# Designing a minibinder for a PemK/MazF family toxin

The target is a type II toxin-antitoxin system PemK/MazF family toxin from Lactobacillaceae.

Target sequence: MTQESEKIKKMEMWERRQEKLEERCLTDEEYVLQRYAFRGSIYLVEFGENIGVEISKKRPALVVSKNHFNKYSGNVIVVPLTKNLIKDDSKNLPKYPQHYFIYKSRYPFLDFDSCAECEQVRAISKMRVRKFLGNLSPHDVSIISKKLSKFIS

Starting binder sequence: SEEVLEELANAATMAFFAAEGDPEIKEKLKEAVRKFARGEISEEELIELANAFLYELGKKGDIPVPLGKEAEEGRDLFMKVLMEELSK

Structure prediction before any mutation:
């Protein structure tokens, strides 16, 4: 099975899952709105199958939107975490200024040492949020929020 | 500060929500909040304790996304324990 054939098959499977999530949004808007995710919390998110280098699959993600928005919107704004720690030549530092490393030794609820990739920030429906994993410290949330702000300003 | 208290309330809300079915962990969370109120631990230490309890709870099963009322109950419990201790 080719890499292209595998991706197309995964996209077809995701389409069926996406249809089920959207059906819930269309038939029970109050349930979607009542799903509540907090700023500074990390959740497992279904990003699904997307195009090119767009964030995909199920991944941990940090909710960065403020809680007033989170309470009244069907969406939240998230920064995803990946297990791909791209380091500069000097080691142990992110190669890119919009990246931030989050270590399993500090946050045991993570399966891997992780990278918050601020360039992958996106709005997601609350229906994509699967489960709660844990909380980042206010310090780490502040650093990631500042990196995000600097990246898009 | 009020902003730090709000962020701690959010973190504690999720911890109390997750601990609803585990009375032993729920009481440990309450004591951690009391220690924070008494100045015996910092806000960072409270987050660390909450995450440690959440990690143990997560081994027992997935922690779902709370619905709005469940979130408010967790927040109310955090505030109740905090304010009771501060009034002593």
């Amino acid at each position: 099975m080719t890499q292209e054939s595998e991706k197309i098959k995964k996209m077809e499977m995701w389409e069926r899952r996406q249809e089920k999530l959207e059906e819930r949004c269309l038939t029970d808007e109050e349930y979607v709105l009542q799903r509540y995710a907090f700023r500074g919390s990390i959740y497992l998110v279904e990003f699904g199958e997307n195009i090119g280098v767009e964030i995909s699959k199920k991944r941990p993600a940090l909710v960065v939107s403020k809680n007033h928005f989170n309470k009244y919107s069907g969406n939240v704004i998230v920064v995803p975490l990946t297990k791909n720690l791209i380091k500069d030549d000097s080691k142990n530092l992110p190669k890119y200024p919009q990246h931030y490393f989050i270590y399993k030794s500090r946050y045991p609820f993570l399966d891997f040492d992780s990278c918050a990739e601020c360039e992958q920030v996106r709005a997601i429906s609350k229906m994509r949020v699967r489960k709660f994993l844990g909380n980042l410290s206010p310090h780490d949330v502040s650093i990631i929020s500042k990196k995000l702000s600097k990246f898009i300003s | 500060s009020e902003e730090v208290l709000e962020e701690l309330a959010n973190a504690a809300t999720m911890a109390f929500f997750a601990a609803e079915g585990d009375p032993e962990i729920k009481e440990k969370l309450k004591e951690a909040v009391r220690k924070f109120a008494r100045g015996e631990i910092s806000e960072e230490e409270l987050i660390e304790l909450a995450n440690a309890f959440l990690y143990e709870l997560g081994k027992k099963g997935d922690i779902p996304v709370p619905l709005g009322k469940e979130a408010e109950e967790g927040r109310d419990l955090f505030m109740k324990v905090l304010m009771e201790e501060l009034s002593k």

All structures, and the effect of every substitution, are computed predictions rather than measurements.

1. Does E to Q at position 7, where the binder's first helix only grazes target P138, improve predicted binding? Yes, and this design becomes the current lead. Q7 rests against target P138 and V141, while binder E3 gains a salt bridge to target R39 and binder N51 a hydrogen bond to target N135. A neutral amide probably suits the nonpolar patch better than a charge does.

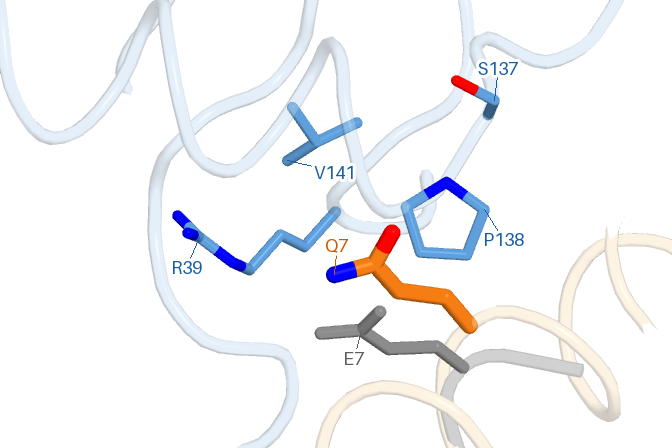
E to Q at position 7, with the old side chain in gray, the new one in orange, and target R39, P138 and V141 in blue. Here and below, any dashes link polar atoms that lie close in one sampled model; the text follows the consensus of the predictions, so the two can differ.

2. Binder G68, in the fourth helix, forms a backbone hydrogen bond with target Q34. True or false: G to V at position 68 strengthens predicted binding? True, and the substitution is carried forward. Valine keeps that bond and adds contact with target Q34 and Y36, likely covering surface that glycine leaves bare.

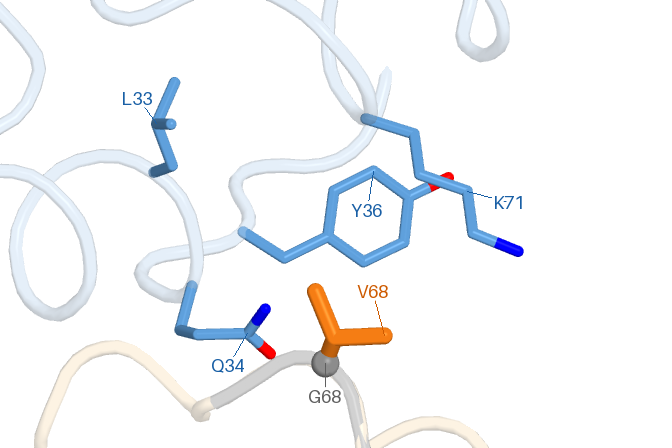
G to V at position 68, with target Q34, Y36 and K71.

3. Binder loop residue L67 lies against target Y31, Q34 and R35. Which way does L to F at position 67 shift predicted affinity? Neither way to speak of, so the current lead stays. The ring meets the same residues, suggesting that leucine already supplies the useful contact.

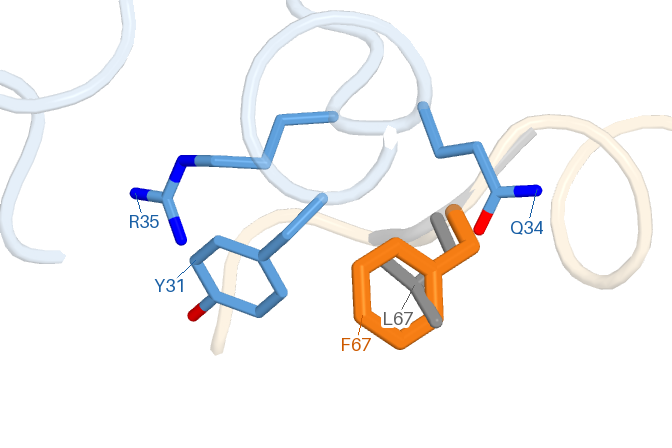
L to F at position 67, with target Y31, Q34 and R35.

4. In the binder's first helix, M14 touches target F38 and F132. Is M to F at position 14 expected to hurt binding? Yes, badly, and methionine stays. Phenylalanine keeps both partners and reaches target Y43, while binder E6 meets target N67, so the contacts don't explain the drop. A rigid ring may fit among these aromatics less comfortably than flexible methionine.

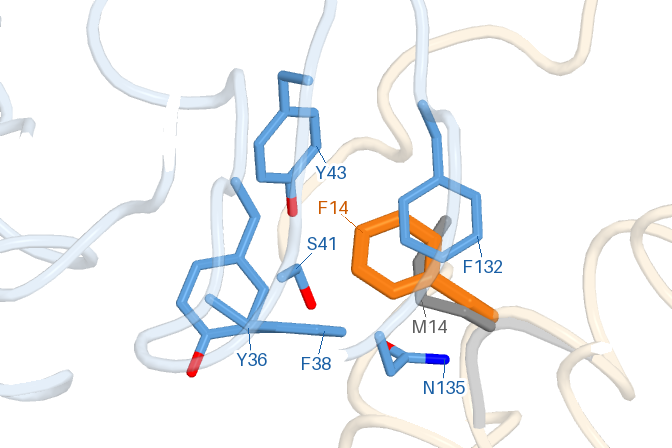
M to F at position 14, with target F38, Y43 and F132.

5. L54, in the binder's third helix, leans on target F132. Would L to Y at position 54 bind better or worse than the current lead? Neither; the prediction is about the same, and leucine stays. Tyrosine adds contact with target G134 and a hydrogen bond to target N135, but N135 loses its contact with binder A11 and a hydrogen bond with binder N51. The gains and losses may cancel.

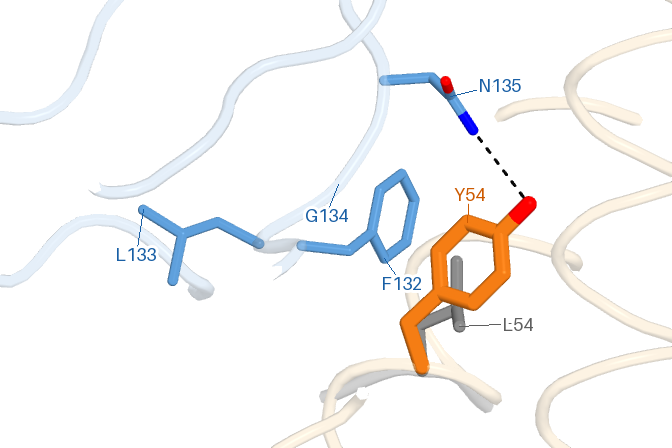
L to Y at position 54, with target F132, G134 and N135.

6. Binder E3, in the first helix, forms a salt bridge with target R39. Does E to Q at position 3 improve modelled binding? No, it's roughly neutral and is not kept. Q3 hardly reaches R39, which suggests that the salt bridge contributes little.

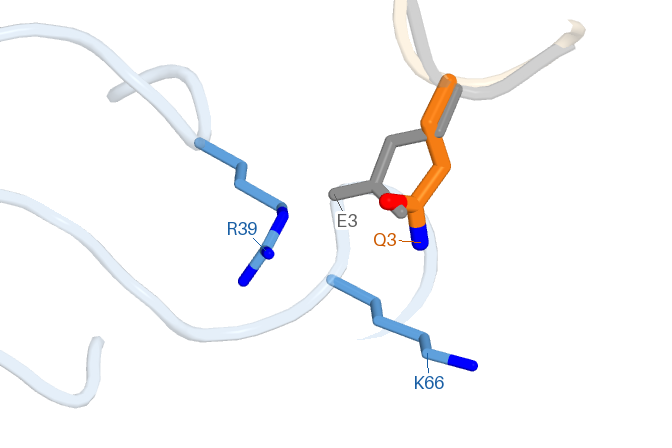
E to Q at position 3, with target R39 and K66.

7. Binder I47, in the third helix, touches target P138, and binder V65, in the loop, sits against target R35 and V129. True or false: I to L at position 47 with V to D at position 65 strengthens binding? False; predicted binding gets far weaker, and neither is kept. L47 meets target S137 and D65 forms a salt bridge with R35. However, binder I63 loses its packing and backbone bond with target F132, and binder P66 its backbone bond with target Y36. A charge in a partly nonpolar site may unsettle the loop, though neither substitution is tested alone.

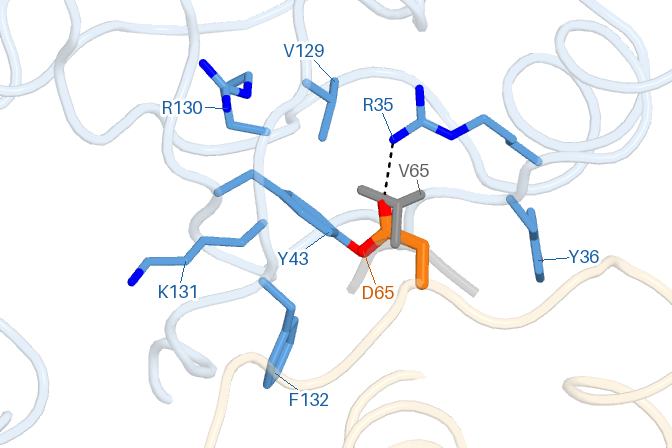
V to D at position 65, with target R35, Y36, V129 and F132.

8. Binder P66 makes a backbone hydrogen bond with target Y36, while binder V68 makes one with target Q34 and nestles against both residues. Which way do P to M at position 66 and V to N at position 68 move affinity? Downward in the prediction, so the current lead stands. The backbone bonds survive and N68 adds a hydrogen bond to Q34, but it loses Y36, and binder Q7 parts from target V141. Less nonpolar contact or a looser loop without proline could be responsible.

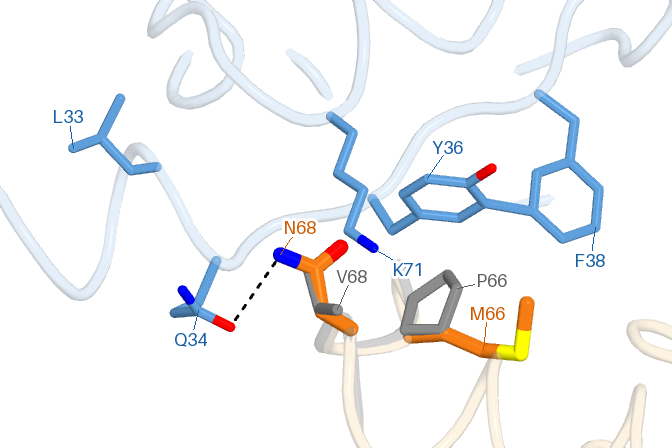
P to M at position 66 and V to N at position 68, with target Q34, Y36 and F38.

9. In the binder's loop, D62 forms a salt bridge with target K131, and I63 holds target F132 through backbone and side chain. Would D to S at position 62 with I to L at position 63 hurt predicted binding? No, the pair is essentially neutral, and the current lead is unchanged. S62 only brushes K131, L63 keeps isoleucine's contacts, and binder E6 gains target N67 while binder I47 gains target N135 and S137. The salt bridge looks dispensable, although those gains could mask a cost.

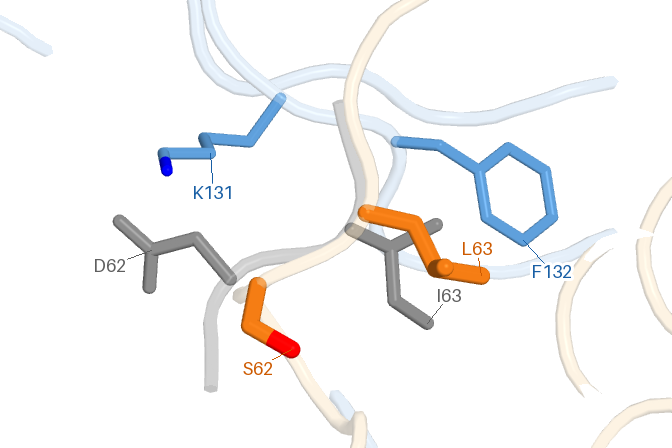
D to S at position 62 and I to L at position 63, with target K131 and F132.

10. Would V to Y at position 65, where the binder meets target R35 and V129, bind better or worse than the current lead? Far worse, by prediction, so valine stays. Tyrosine keeps both contacts, adds target Y43, and hydrogen bonds with R35 and the backbone of target K126. Binder E6 also meets target N67. These gains don't account for the result, but the site may be too tight for a large ring.

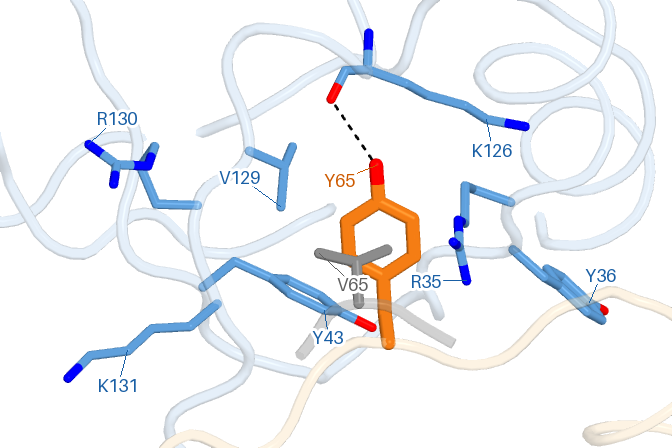
V to Y at position 65, with target R35, Y43, K126 and V129.

11. Binder L54 touches target F132, and binder V68 touches target Q34 and Y36. Does L to W at position 54 with V to L at position 68 improve predicted binding? No, it makes it much worse, and both are dropped. W54 keeps F132 and adds packing and a hydrogen bond with target L133. L68 keeps its backbone bond but trades side-chain contact with Q34 for target K71, and binder I47 reaches target N135. Extra bulk at either position may strain the fit.

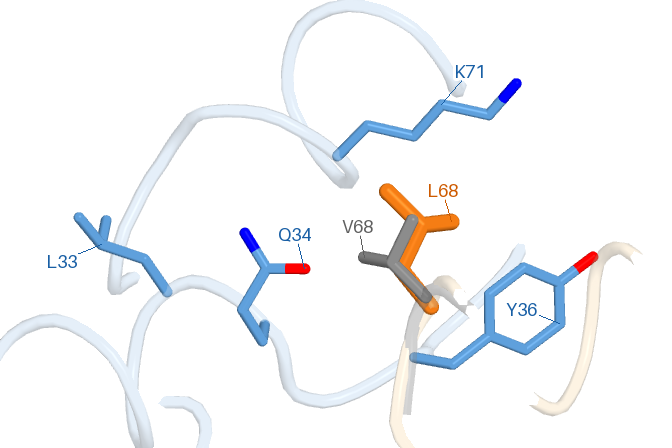
V to L at position 68, with target Q34, Y36 and K71.

12. Binder E43, in the third helix, has no consistent target contact, while binder D62 lies against target K131 and pairs with its charge. True or false: E to A at position 43 with D to P at position 62 strengthens binding? True, predicted binding improves, and both enter the current lead. A43 still has no steady partner, and P62 touches K131 without the salt bridge. Binder A11 and N51 lose contact with target N135 and F109, respectively, so the contacts don't explain the gain. Alanine may favor the helix or proline may steady the loop, but neither can be singled out.

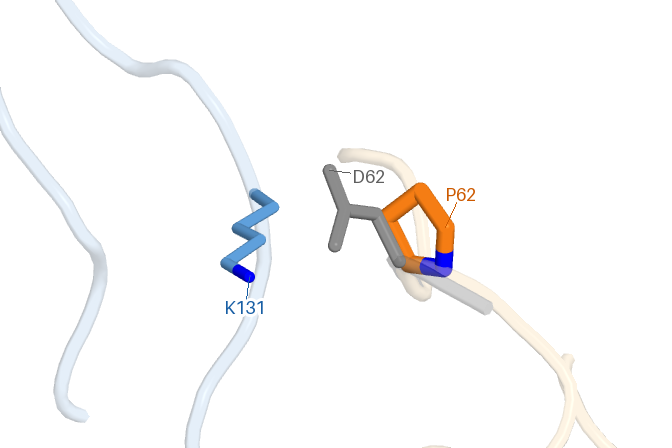
D to P at position 62, with target K131.

13. Binder I63 lies against target F132 and bonds to its backbone. In which direction does I to F at position 63 shift predicted affinity? Sharply downward, so isoleucine stays. F63 keeps both interactions. Elsewhere, binder A11, N51 and P66 gain target N135, F109 and F38, respectively, while binder I47 loses target P138. No contact clearly explains the drop, but since leucine appears tolerated in design 9, the ring's size or shape is a plausible cause.

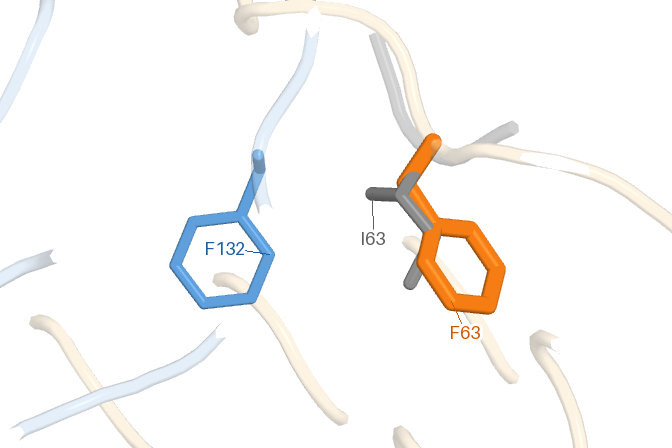
I to F at position 63, with target F132.

14. Binder P62 rests against target K131. Does P to E at position 62 hurt modelled binding? No, it's essentially neutral, and proline remains. Glutamate keeps the contact and restores a salt bridge to K131. This suggests that neither the charge pair nor proline's rigidity is essential here.

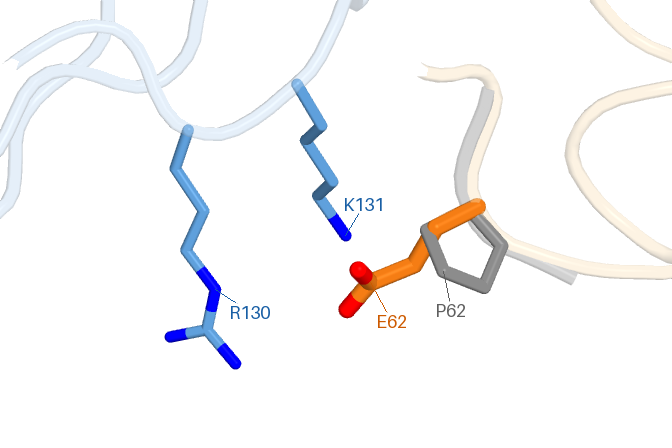
P to E at position 62, with target R130 and K131.

15. Binder E3 and E48, in the first and third helices, form salt bridges with target R39 and R106, respectively. Would a design with E to V at position 3 and E to T at position 48 bind better or worse? Neither; it is predicted to be about level with the current lead, which stays. V3 only skims target P138, and T48 has no lasting contact. Both bridges disappear at little apparent cost, perhaps because water competes well for these charges.

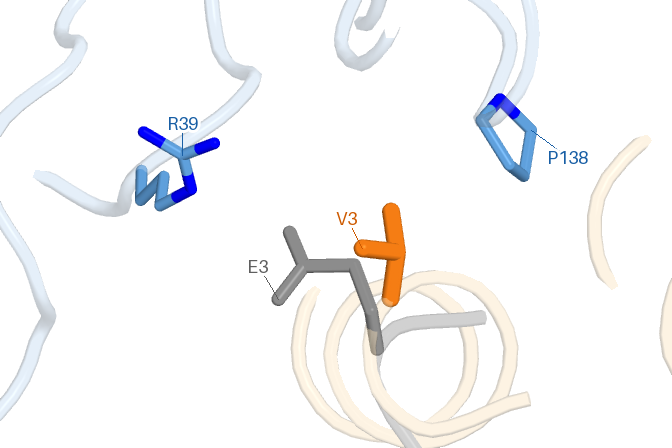
E to V at position 3, with target R39 and P138.

16. Binder E44, in the third helix, touches target P138, and binder V65 now sits among target R35, Y36, Y43 and V129. Does E to M at position 44 with V to D at position 65 improve predicted binding? No, it makes it far worse, and neither is kept. M44 still touches P138. D65 forms a salt bridge with R35, touches target Y43 and K131, and bonds to the backbone of target F132. Binder I63 loses its own backbone bond to F132, and binder P62 and L67 lose target K131 and Y31, respectively. The echo of design 7 points to aspartate disturbing the loop, though it is again not tested alone.

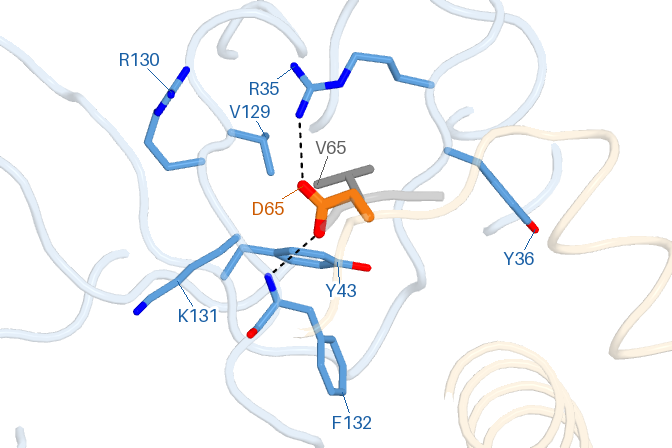
V to D at position 65, with target R35, Y43, K131 and F132.

The best overall is design 12, predicted to bind far better than the start. It carries E to Q at position 7, E to A at position 43, D to P at position 62 and G to V at position 68.

Final binder sequence: SEEVLEQLANAATMAFFAAEGDPEIKEKLKEAVRKFARGEISAEELIELANAFLYELGKKGPIPVPLVKEAEEGRDLFMKVLMEELSK

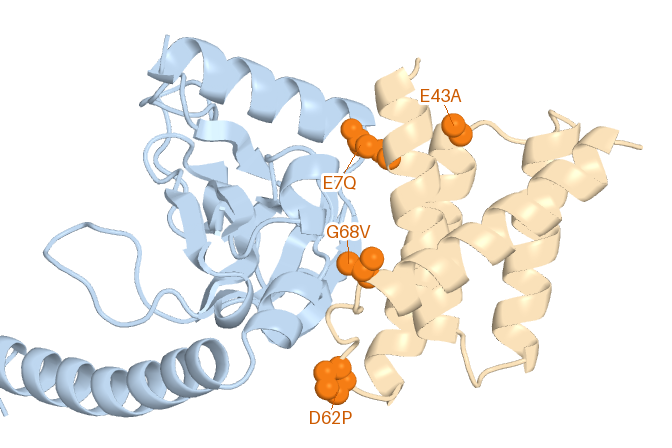
The final complex, with the target in pale blue, the binder in pale orange, and side chains that differ from the start as orange spheres.

The predictions favor a binder whose backbone at positions 63, 66 and 68 hydrogen bonds to target F132, Y36 and Q34, supported by modest nonpolar side chains: isoleucine or leucine at 63, and valine at 65 and 68. On the first helix, they favor neutral glutamine at 7 beside target P138 and V141, and flexible methionine at 14 against target F38 and F132. Leucine suffices at binder positions 54 and 67, which also tolerate tyrosine and phenylalanine, respectively. Alanine at 43 and proline at 62 are favored as a pair.

Salt bridges from binder positions 3, 48 and 62 appear optional. The predictions argue against aromatic rings at 14, 63 and 65 and, on the evidence of paired substitutions, against aspartate at 65, enlarging 54 and 68 together, or combining methionine at 66 with asparagine at 68. On this target, a side chain that fits seems to matter more than one that reaches extra neighbors.